The target is a hydrolase from Acidobacteriota: MASKDNNSRRTIAVDFDGVIADYDGYKGVGVLGAPRGDVRDALALLRAEGWKIVIHTTRGHEEVGEYLRSNLIPHDEINSNSDYRTQGPKPVADVYWDDRAVCYSGDARSDIDRIRAFRTWSGRE

The starting binder is a nanobody: QVQLVESGGGSVQAGGSLRLSCAASGSDSGFDEMGWYRQAPGKQRELVAAITKSGGAGYADFVKGRFTISRDNAKNTVYLQMNSLKPEDTAVYYCKAILYTGGSGRYYDAYWGQGTQVTVSS

Backbone model:
Amino acid sequence: MASKDNNSRRTIAVDFDGVIADYDGYKGVGVLGAPRGDVRDALALLRAEGWKIVIHTTRGHEEVGEYLRSNLIPHDEINSNSDYRTQGPKPVADVYWDDRAVCYSGDARSDIDRIRAFRTWSGRE
Amino acid sequence: QVQLVESGGGSVQAGGSLRLSCAASGSDSGFDEMGWYRQAPGKQRELVAAITKSGGAGYADFVKGRFTISRDNAKNTVYLQMNSLKPEDTAVYYCKAILYTGGSGRYYDAYWGQGTQVTVSS
Repeated sequence: MASKDNNSRRTIAVDFDGVIADYDGYKGVGVLGAPRGDVRDALALLRAEGWKIVIHTTRGHEEVGEYLRSNLIPHDEINSNSDYRTQGPKPVADVYWDDRAVCYSGDARSDIDRIRAFRTWSGRE
Repeated sequence: QVQLVESGGGSVQAGGSLRLSCAASGSDSGFDEMGWYRQAPGKQRELVAAITKSGGAGYADFVKGRFTISRDNAKNTVYLQMNSLKPEDTAVYYCKAILYTGGSGRYYDAYWGQGTQVTVSS
């Protein structure tokens, strides 16, 4: 006989290019990088812990959706979070996982130096 | 009524293998996520591996390629193939299943099995 818990979900919003898929620059519609196995494993663990997974991407939903299904990548929604009614396009999440981000430190002056010095996917080789 | 029945535990020498099974019942559509946790005496329960309905699998770092999780959706059964077993893998292994609820899947019910003992002798 199984014991039961009822919970609400925390949400992670995950960038596609440069997190889920390898990315070294835009190469056209339909040109998608190889899936990153460590990211897939991490998402499966988070989902087993009860997280909702929202994919945040500038690419088309059908293209990304097929990629996610065919590569067995856990996800719940793309570019939306239906748990909330918001007027803007940014999906609500508790955490945003993105390879192109600077977290606000509480000191904008120091943050602008990090922004100016930020290295993208092409500078991380 | 949800039931999770683990099997396949037992005693094995270090370097050996075991295959755990967890048969789940009580959901006609199956479970959205299934996985394995373990708990050694005096320690907190820790996640070992998890697998989504679509087959996406994740592993805790200590697994290091030694274990493989899989599932058979038609049988509502999840498996853990454990190879290269070490004495530190000695624990009670629990099956966990998750069913998303609340219409949009905003909530989830988590179900736990009764556990199966794995003992690895040096």

Residues are numbered sequentially along each chain, without an antibody scheme. The site combines the target's N-terminal stretch, Met1 to Arg9, with a helix bearing Ala44, Arg47 and Ala48. The binder's CDR3 pairs with that stretch backbone to backbone, while CDR1 and CDR2 face the helix. All structures and outcomes here are computed, and none has been confirmed by experiment.

Once Gly58→Ile/Ala110→Asp is introduced into the binder, the predicted interaction weakens. Gly58 grazes target Asp41, Ala44 and Leu45, and Ala110 shares a backbone hydrogen bond with target Asp5. The mutant has no reliable pose, but isoleucine may crowd the helix, and aspartate may repel Asp5.

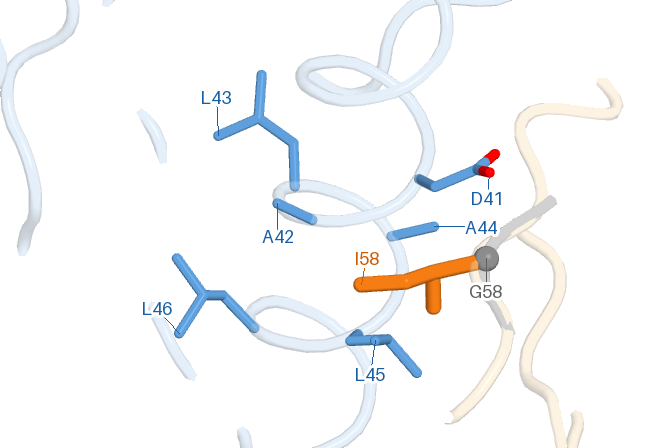
Gly58→Ile overlaid on the earlier pose, with the old residue gray, the new one orange and target residues, including Asp41, Ala44 and Leu45, blue. Dashes in these pictures mark polar contacts in a single prediction; only those that persist from model to model count as bonds in the text.

Modelled binding after Ile98→His/Asp109→Ile deteriorates. In CDR3, Ile98 rests against target Ala48, and Asp109 forms a salt bridge with target Lys4. The mutant cannot be placed with confidence; making a hydrophobic contact polar and removing a charge partner could each contribute.

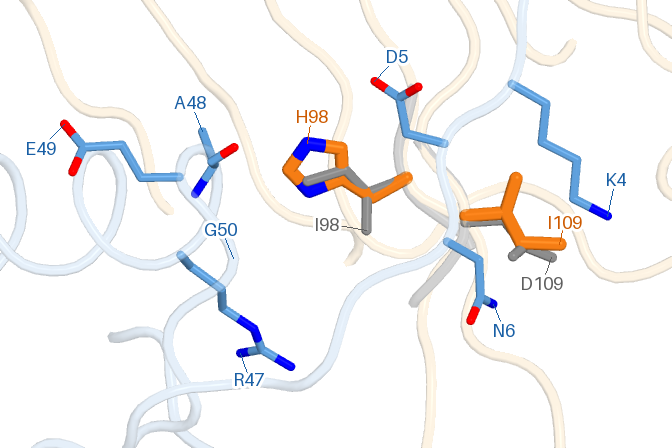
Ile98→His/Asp109→Ile overlaid on the earlier pose, near target Lys4 and Ala48.

There is reason to expect that Gly56→Val/Tyr59→Asp, in CDR2, makes binding stronger. Gly56 only brushes target Ala44, whereas valine reaches target Arg40, Leu72 and Pro74, plausibly burying nonpolar surface. Position 59 stays marginal. Binder Thr52 also gains contact with target Ala44, and binder Tyr100 a hydrogen bond to target Arg9. Neither substitution is tested alone, and both enter the working design.

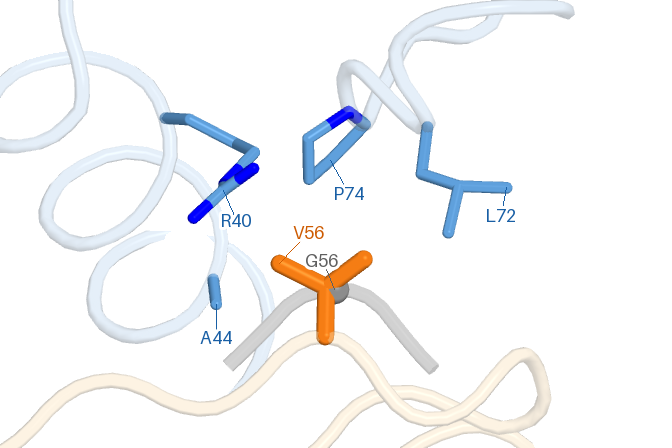
Gly56→Val with target Arg40, Ala44, Leu72 and Pro74.

For Thr52→Leu/Leu99→Arg, the computed verdict is strongly unfavorable, and no dependable pose emerges. Thr52 in CDR2 sits against target Ala44, where leucine may fit poorly. Leu99 has no steady target contact, so arginine might act indirectly, through the shape of CDR3.

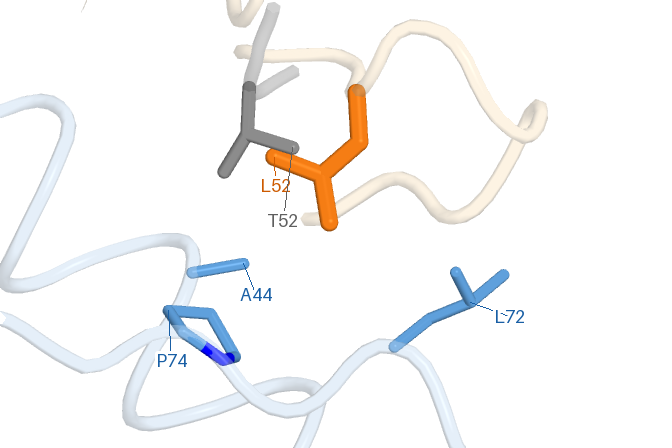
Thr52→Leu with target Ala44, Leu72 and Pro74.

Once Gly58→Thr/Tyr111→Phe is introduced, the predicted interaction weakens sharply, leaving the pose uncertain. Threonine adds bulk where glycine skims the target helix. Tyr111 in CDR3 lies against target Ala2 and Lys4, and phenylalanine keeps its ring but drops its hydroxyl. Either change could be responsible.

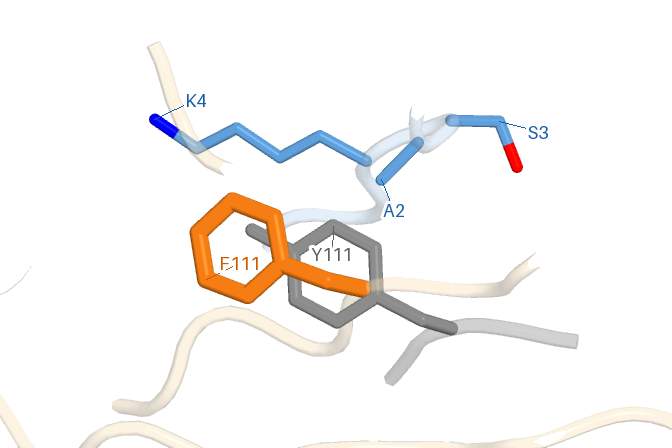
Tyr111→Phe with target Ala2, Ser3 and Lys4.

Modelled binding after Thr52→Ala/Ile98→Val deteriorates greatly. Both substitutions trim side chains that touch the target helix, at Ala44 and Ala48 respectively. No trustworthy pose results, but shorter side chains may fail to reach these small alanines.

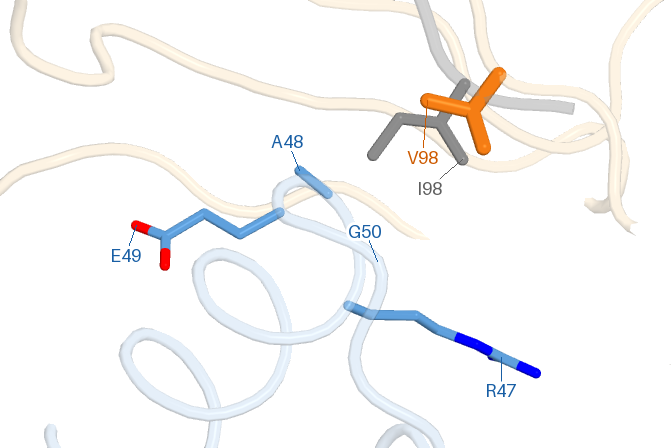
Ile98→Val with target Arg47, Ala48, Glu49 and Gly50.

There is reason to expect that Lys53→Ser/Leu99→Arg makes binding much weaker. Neither position, one in CDR2 and one in CDR3, touches the target steadily before or after, so contacts do not explain this. Arg99 has now appeared in two poor mutants, though never alone.

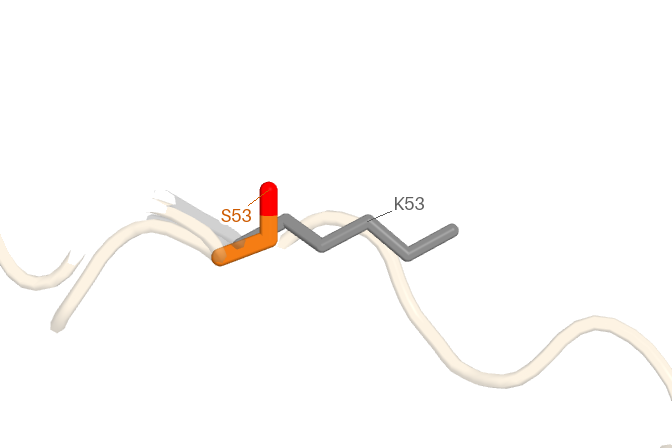
Lys53→Ser, with no target residue near enough to draw.

For Thr52→Lys/Tyr100→Ile, the predicted verdict is strongly unfavorable, with no reliable placement. A long, charged lysine replaces the threonine touching target Ala44. In CDR3, Tyr100 lies against and hydrogen-bonds to target Arg9 and Arg47, and an isoleucine side chain cannot make such bonds. This pair alone cannot show which change matters.

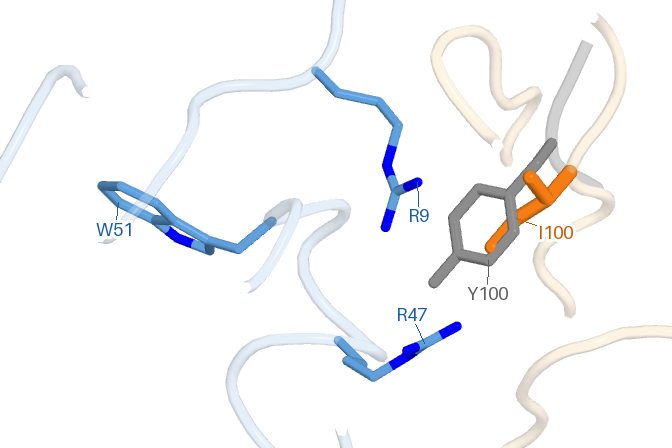
Tyr100→Ile overlaid on the earlier pose, near target Arg9, Arg47 and Trp51.

Once Glu33→Asp/Tyr100→Ile is introduced, the predicted interaction strengthens greatly. In CDR1, the shorter Asp33 keeps the salt bridge to target Arg47 while giving up contact with target Ala48. Ile100 retains only the packing against target Arg9. Binder Leu4 now meets target Ala2, and binder Thr52 reaches target Pro74, suggesting that the smaller residues let the surfaces settle together. Both substitutions join the working design. Since Ile100 is compatible with a gain, the previous loss may stem from Lys52, or Ile100 may need Asp33.

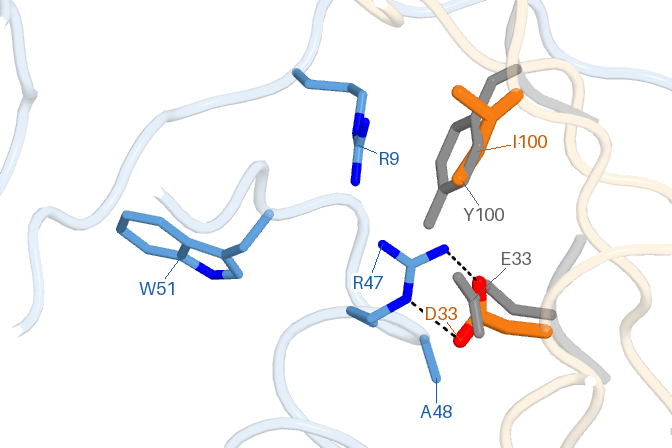
Glu33→Asp/Tyr100→Ile with target Arg9, Arg47, Ala48 and Trp51.

Computed binding after Thr52→Leu/Ala110→Arg deteriorates steeply, and the pose is unresolved. Thr52 now touches both target Ala44 and Pro74, perhaps leaving little room for leucine. Arginine might attract target Asp5, but Ala110 holds that residue through its backbone, and a bulky side chain could disturb the pairing.

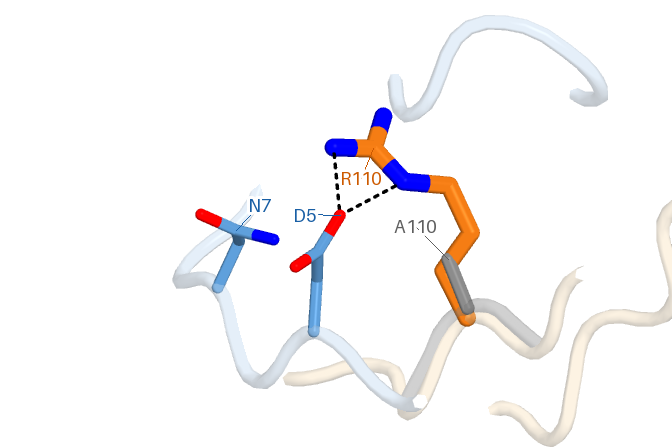
Ala110→Arg with target Asp5 and Asn7.

There is reason to expect that Ile98→Tyr/Tyr108→Gln makes binding far weaker. Tyr108 in CDR3 pairs with the backbone of target Asn7 and lies across target Asn7, Ser8, Arg9 and Gly50. With no credible pose, one can only infer that glutamine covers this patch poorly, or that Tyr98 is too large beside target Ala48.

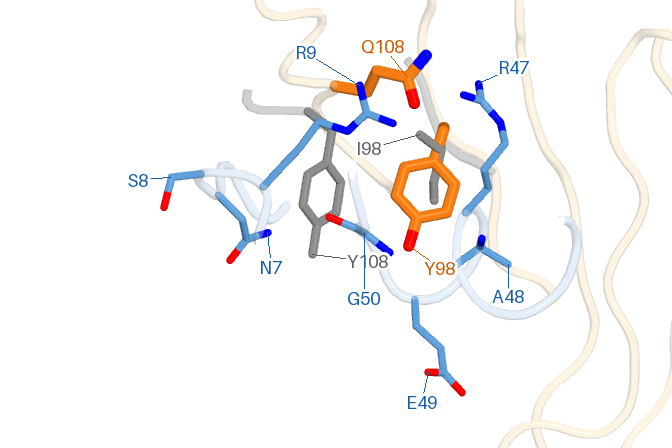
Ile98→Tyr/Tyr108→Gln overlaid on the earlier pose, near target Asn7, Arg9, Ala48 and Gly50.

For Asp33→Ala/Tyr108→Pro, the modelled verdict is unfavorable, and the binder adopts a different pose. Ala33 touches target Ala44 in place of the salt bridge to target Arg47. Pro108 keeps no steady contact, consistent with proline lacking both the aromatic ring and a backbone amide hydrogen for strand pairing.

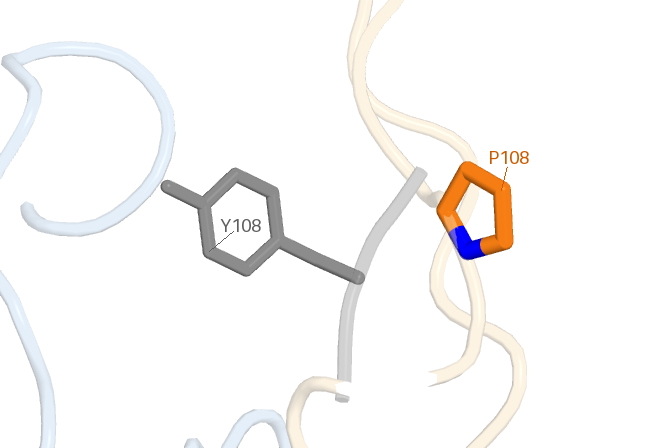
Tyr108→Pro with the old binder overlaid on the new pose and no target residue near enough to draw.

Once Ser54→Thr/Asp109→Glu is introduced, the predicted interaction weakens severely, with no settled pose. Ser54 in CDR2 only grazes target Leu72, while Asp109 bridges to target Lys4 and hydrogen-bonds to target Asn6. Glutamate preserves the charge, but its extra carbon may misalign these contacts.

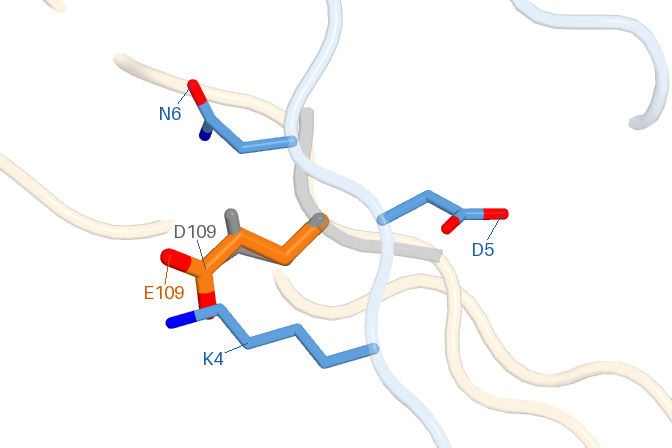
Asp109→Glu overlaid on the earlier pose, near target Lys4, Asp5 and Asn6.

Modelled binding after Asp33→Gly/Asp109→Glu deteriorates greatly, again without a dependable pose. Glycine removes the carboxylate that pairs with target Arg47 and may loosen CDR1. Glu109 recurs, which adds suspicion without isolating its effect.

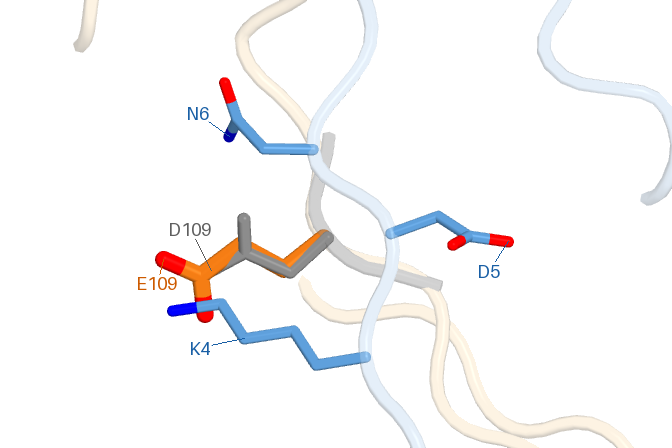
Asp109→Glu from this mutant, overlaid on the earlier pose beside target Lys4, Asp5 and Asn6.

There is reason to expect that Val56→Tyr/Tyr107→Trp makes binding much weaker. Tyr56 keeps target Leu72 and Pro74 but trades Arg40 for Ile73, and Trp107 in CDR3 still touches target Asn7 and Ser8. Binder Tyr108 gains a hydrogen bond to the backbone of target Glu49, yet binder Leu4 and Thr52 lose target Ala2 and Ala44, respectively. The larger side chains may wedge the surfaces apart.

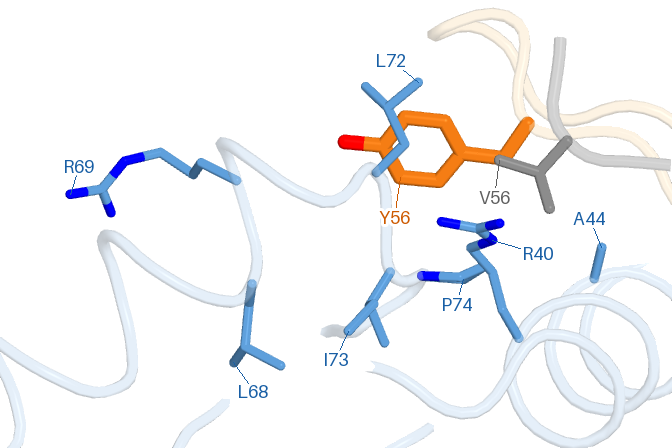
Val56→Tyr with target Arg40, Ala44, Leu72, Ile73 and Pro74.

For Ser54→Thr/Gly58→Asp, the computed verdict is strongly unfavorable, and the mutant cannot be placed reliably. Aspartate could crowd the helix that Gly58 skims and repel target Asp41. Thr54, which adds a methyl near target Leu72, may also contribute.

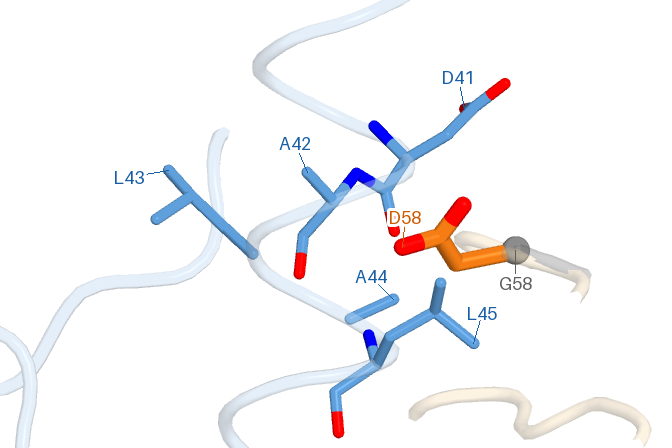
Gly58→Asp overlaid on the earlier pose, near target Asp41, Ala44 and Leu45.

The best design overall carries Glu33→Asp/Gly56→Val/Tyr59→Asp/Tyr100→Ile: QVQLVESGGGSVQAGGSLRLSCAASGSDSGFDDMGWYRQAPGKQRELVAAITKSGVAGDADFVKGRFTISRDNAKNTVYLQMNSLKPEDTAVYYCKAILITGGSGRYYDAYWGQGTQVTVSS

It is predicted to bind far better than the starting nanobody, with moderate confidence in the modelled interface.

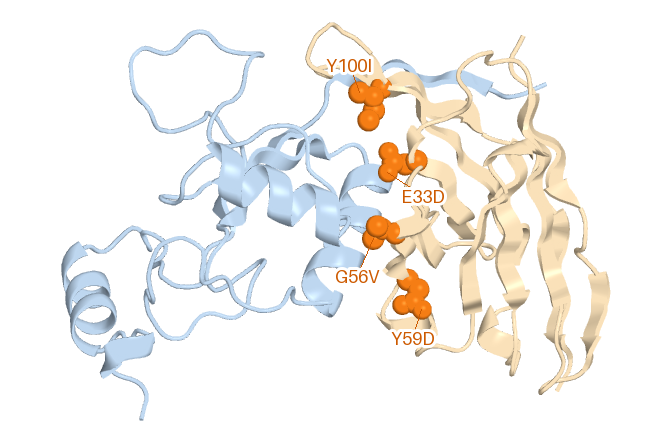
The final complex, with the target pale blue, the binder pale orange and side chains that differ from the start as orange spheres.

The predictions favor a binder that pairs its backbone with the target's N-terminal stretch through Arg106, Tyr108, Ala110 and Trp112, keeping an aromatic ring at 108. They favor short acidic side chains at binder positions 33 and 109, facing target Arg47 and Lys4. Modestly sized binder residues supply the packing: Thr52 on target Ala44 and Pro74, Val56 on target Arg40, Leu72 and Pro74, Ile98 on target Ala48, and Ile100 on target Arg9.

Because the substitutions come in pairs, warnings about any one position are tentative. The predictions disfavor mutants that give Gly58 a side chain, replace Thr52 or Ile98, remove either salt bridge or lose the Tyr108 ring, as well as those carrying Arg99 or larger rings at 56 and 107 together. Even conservative changes such as Ser54→Thr and Asp109→Glu appear only in poorer mutants, so this site seems to ask for the proper side-chain size as much as the proper chemistry.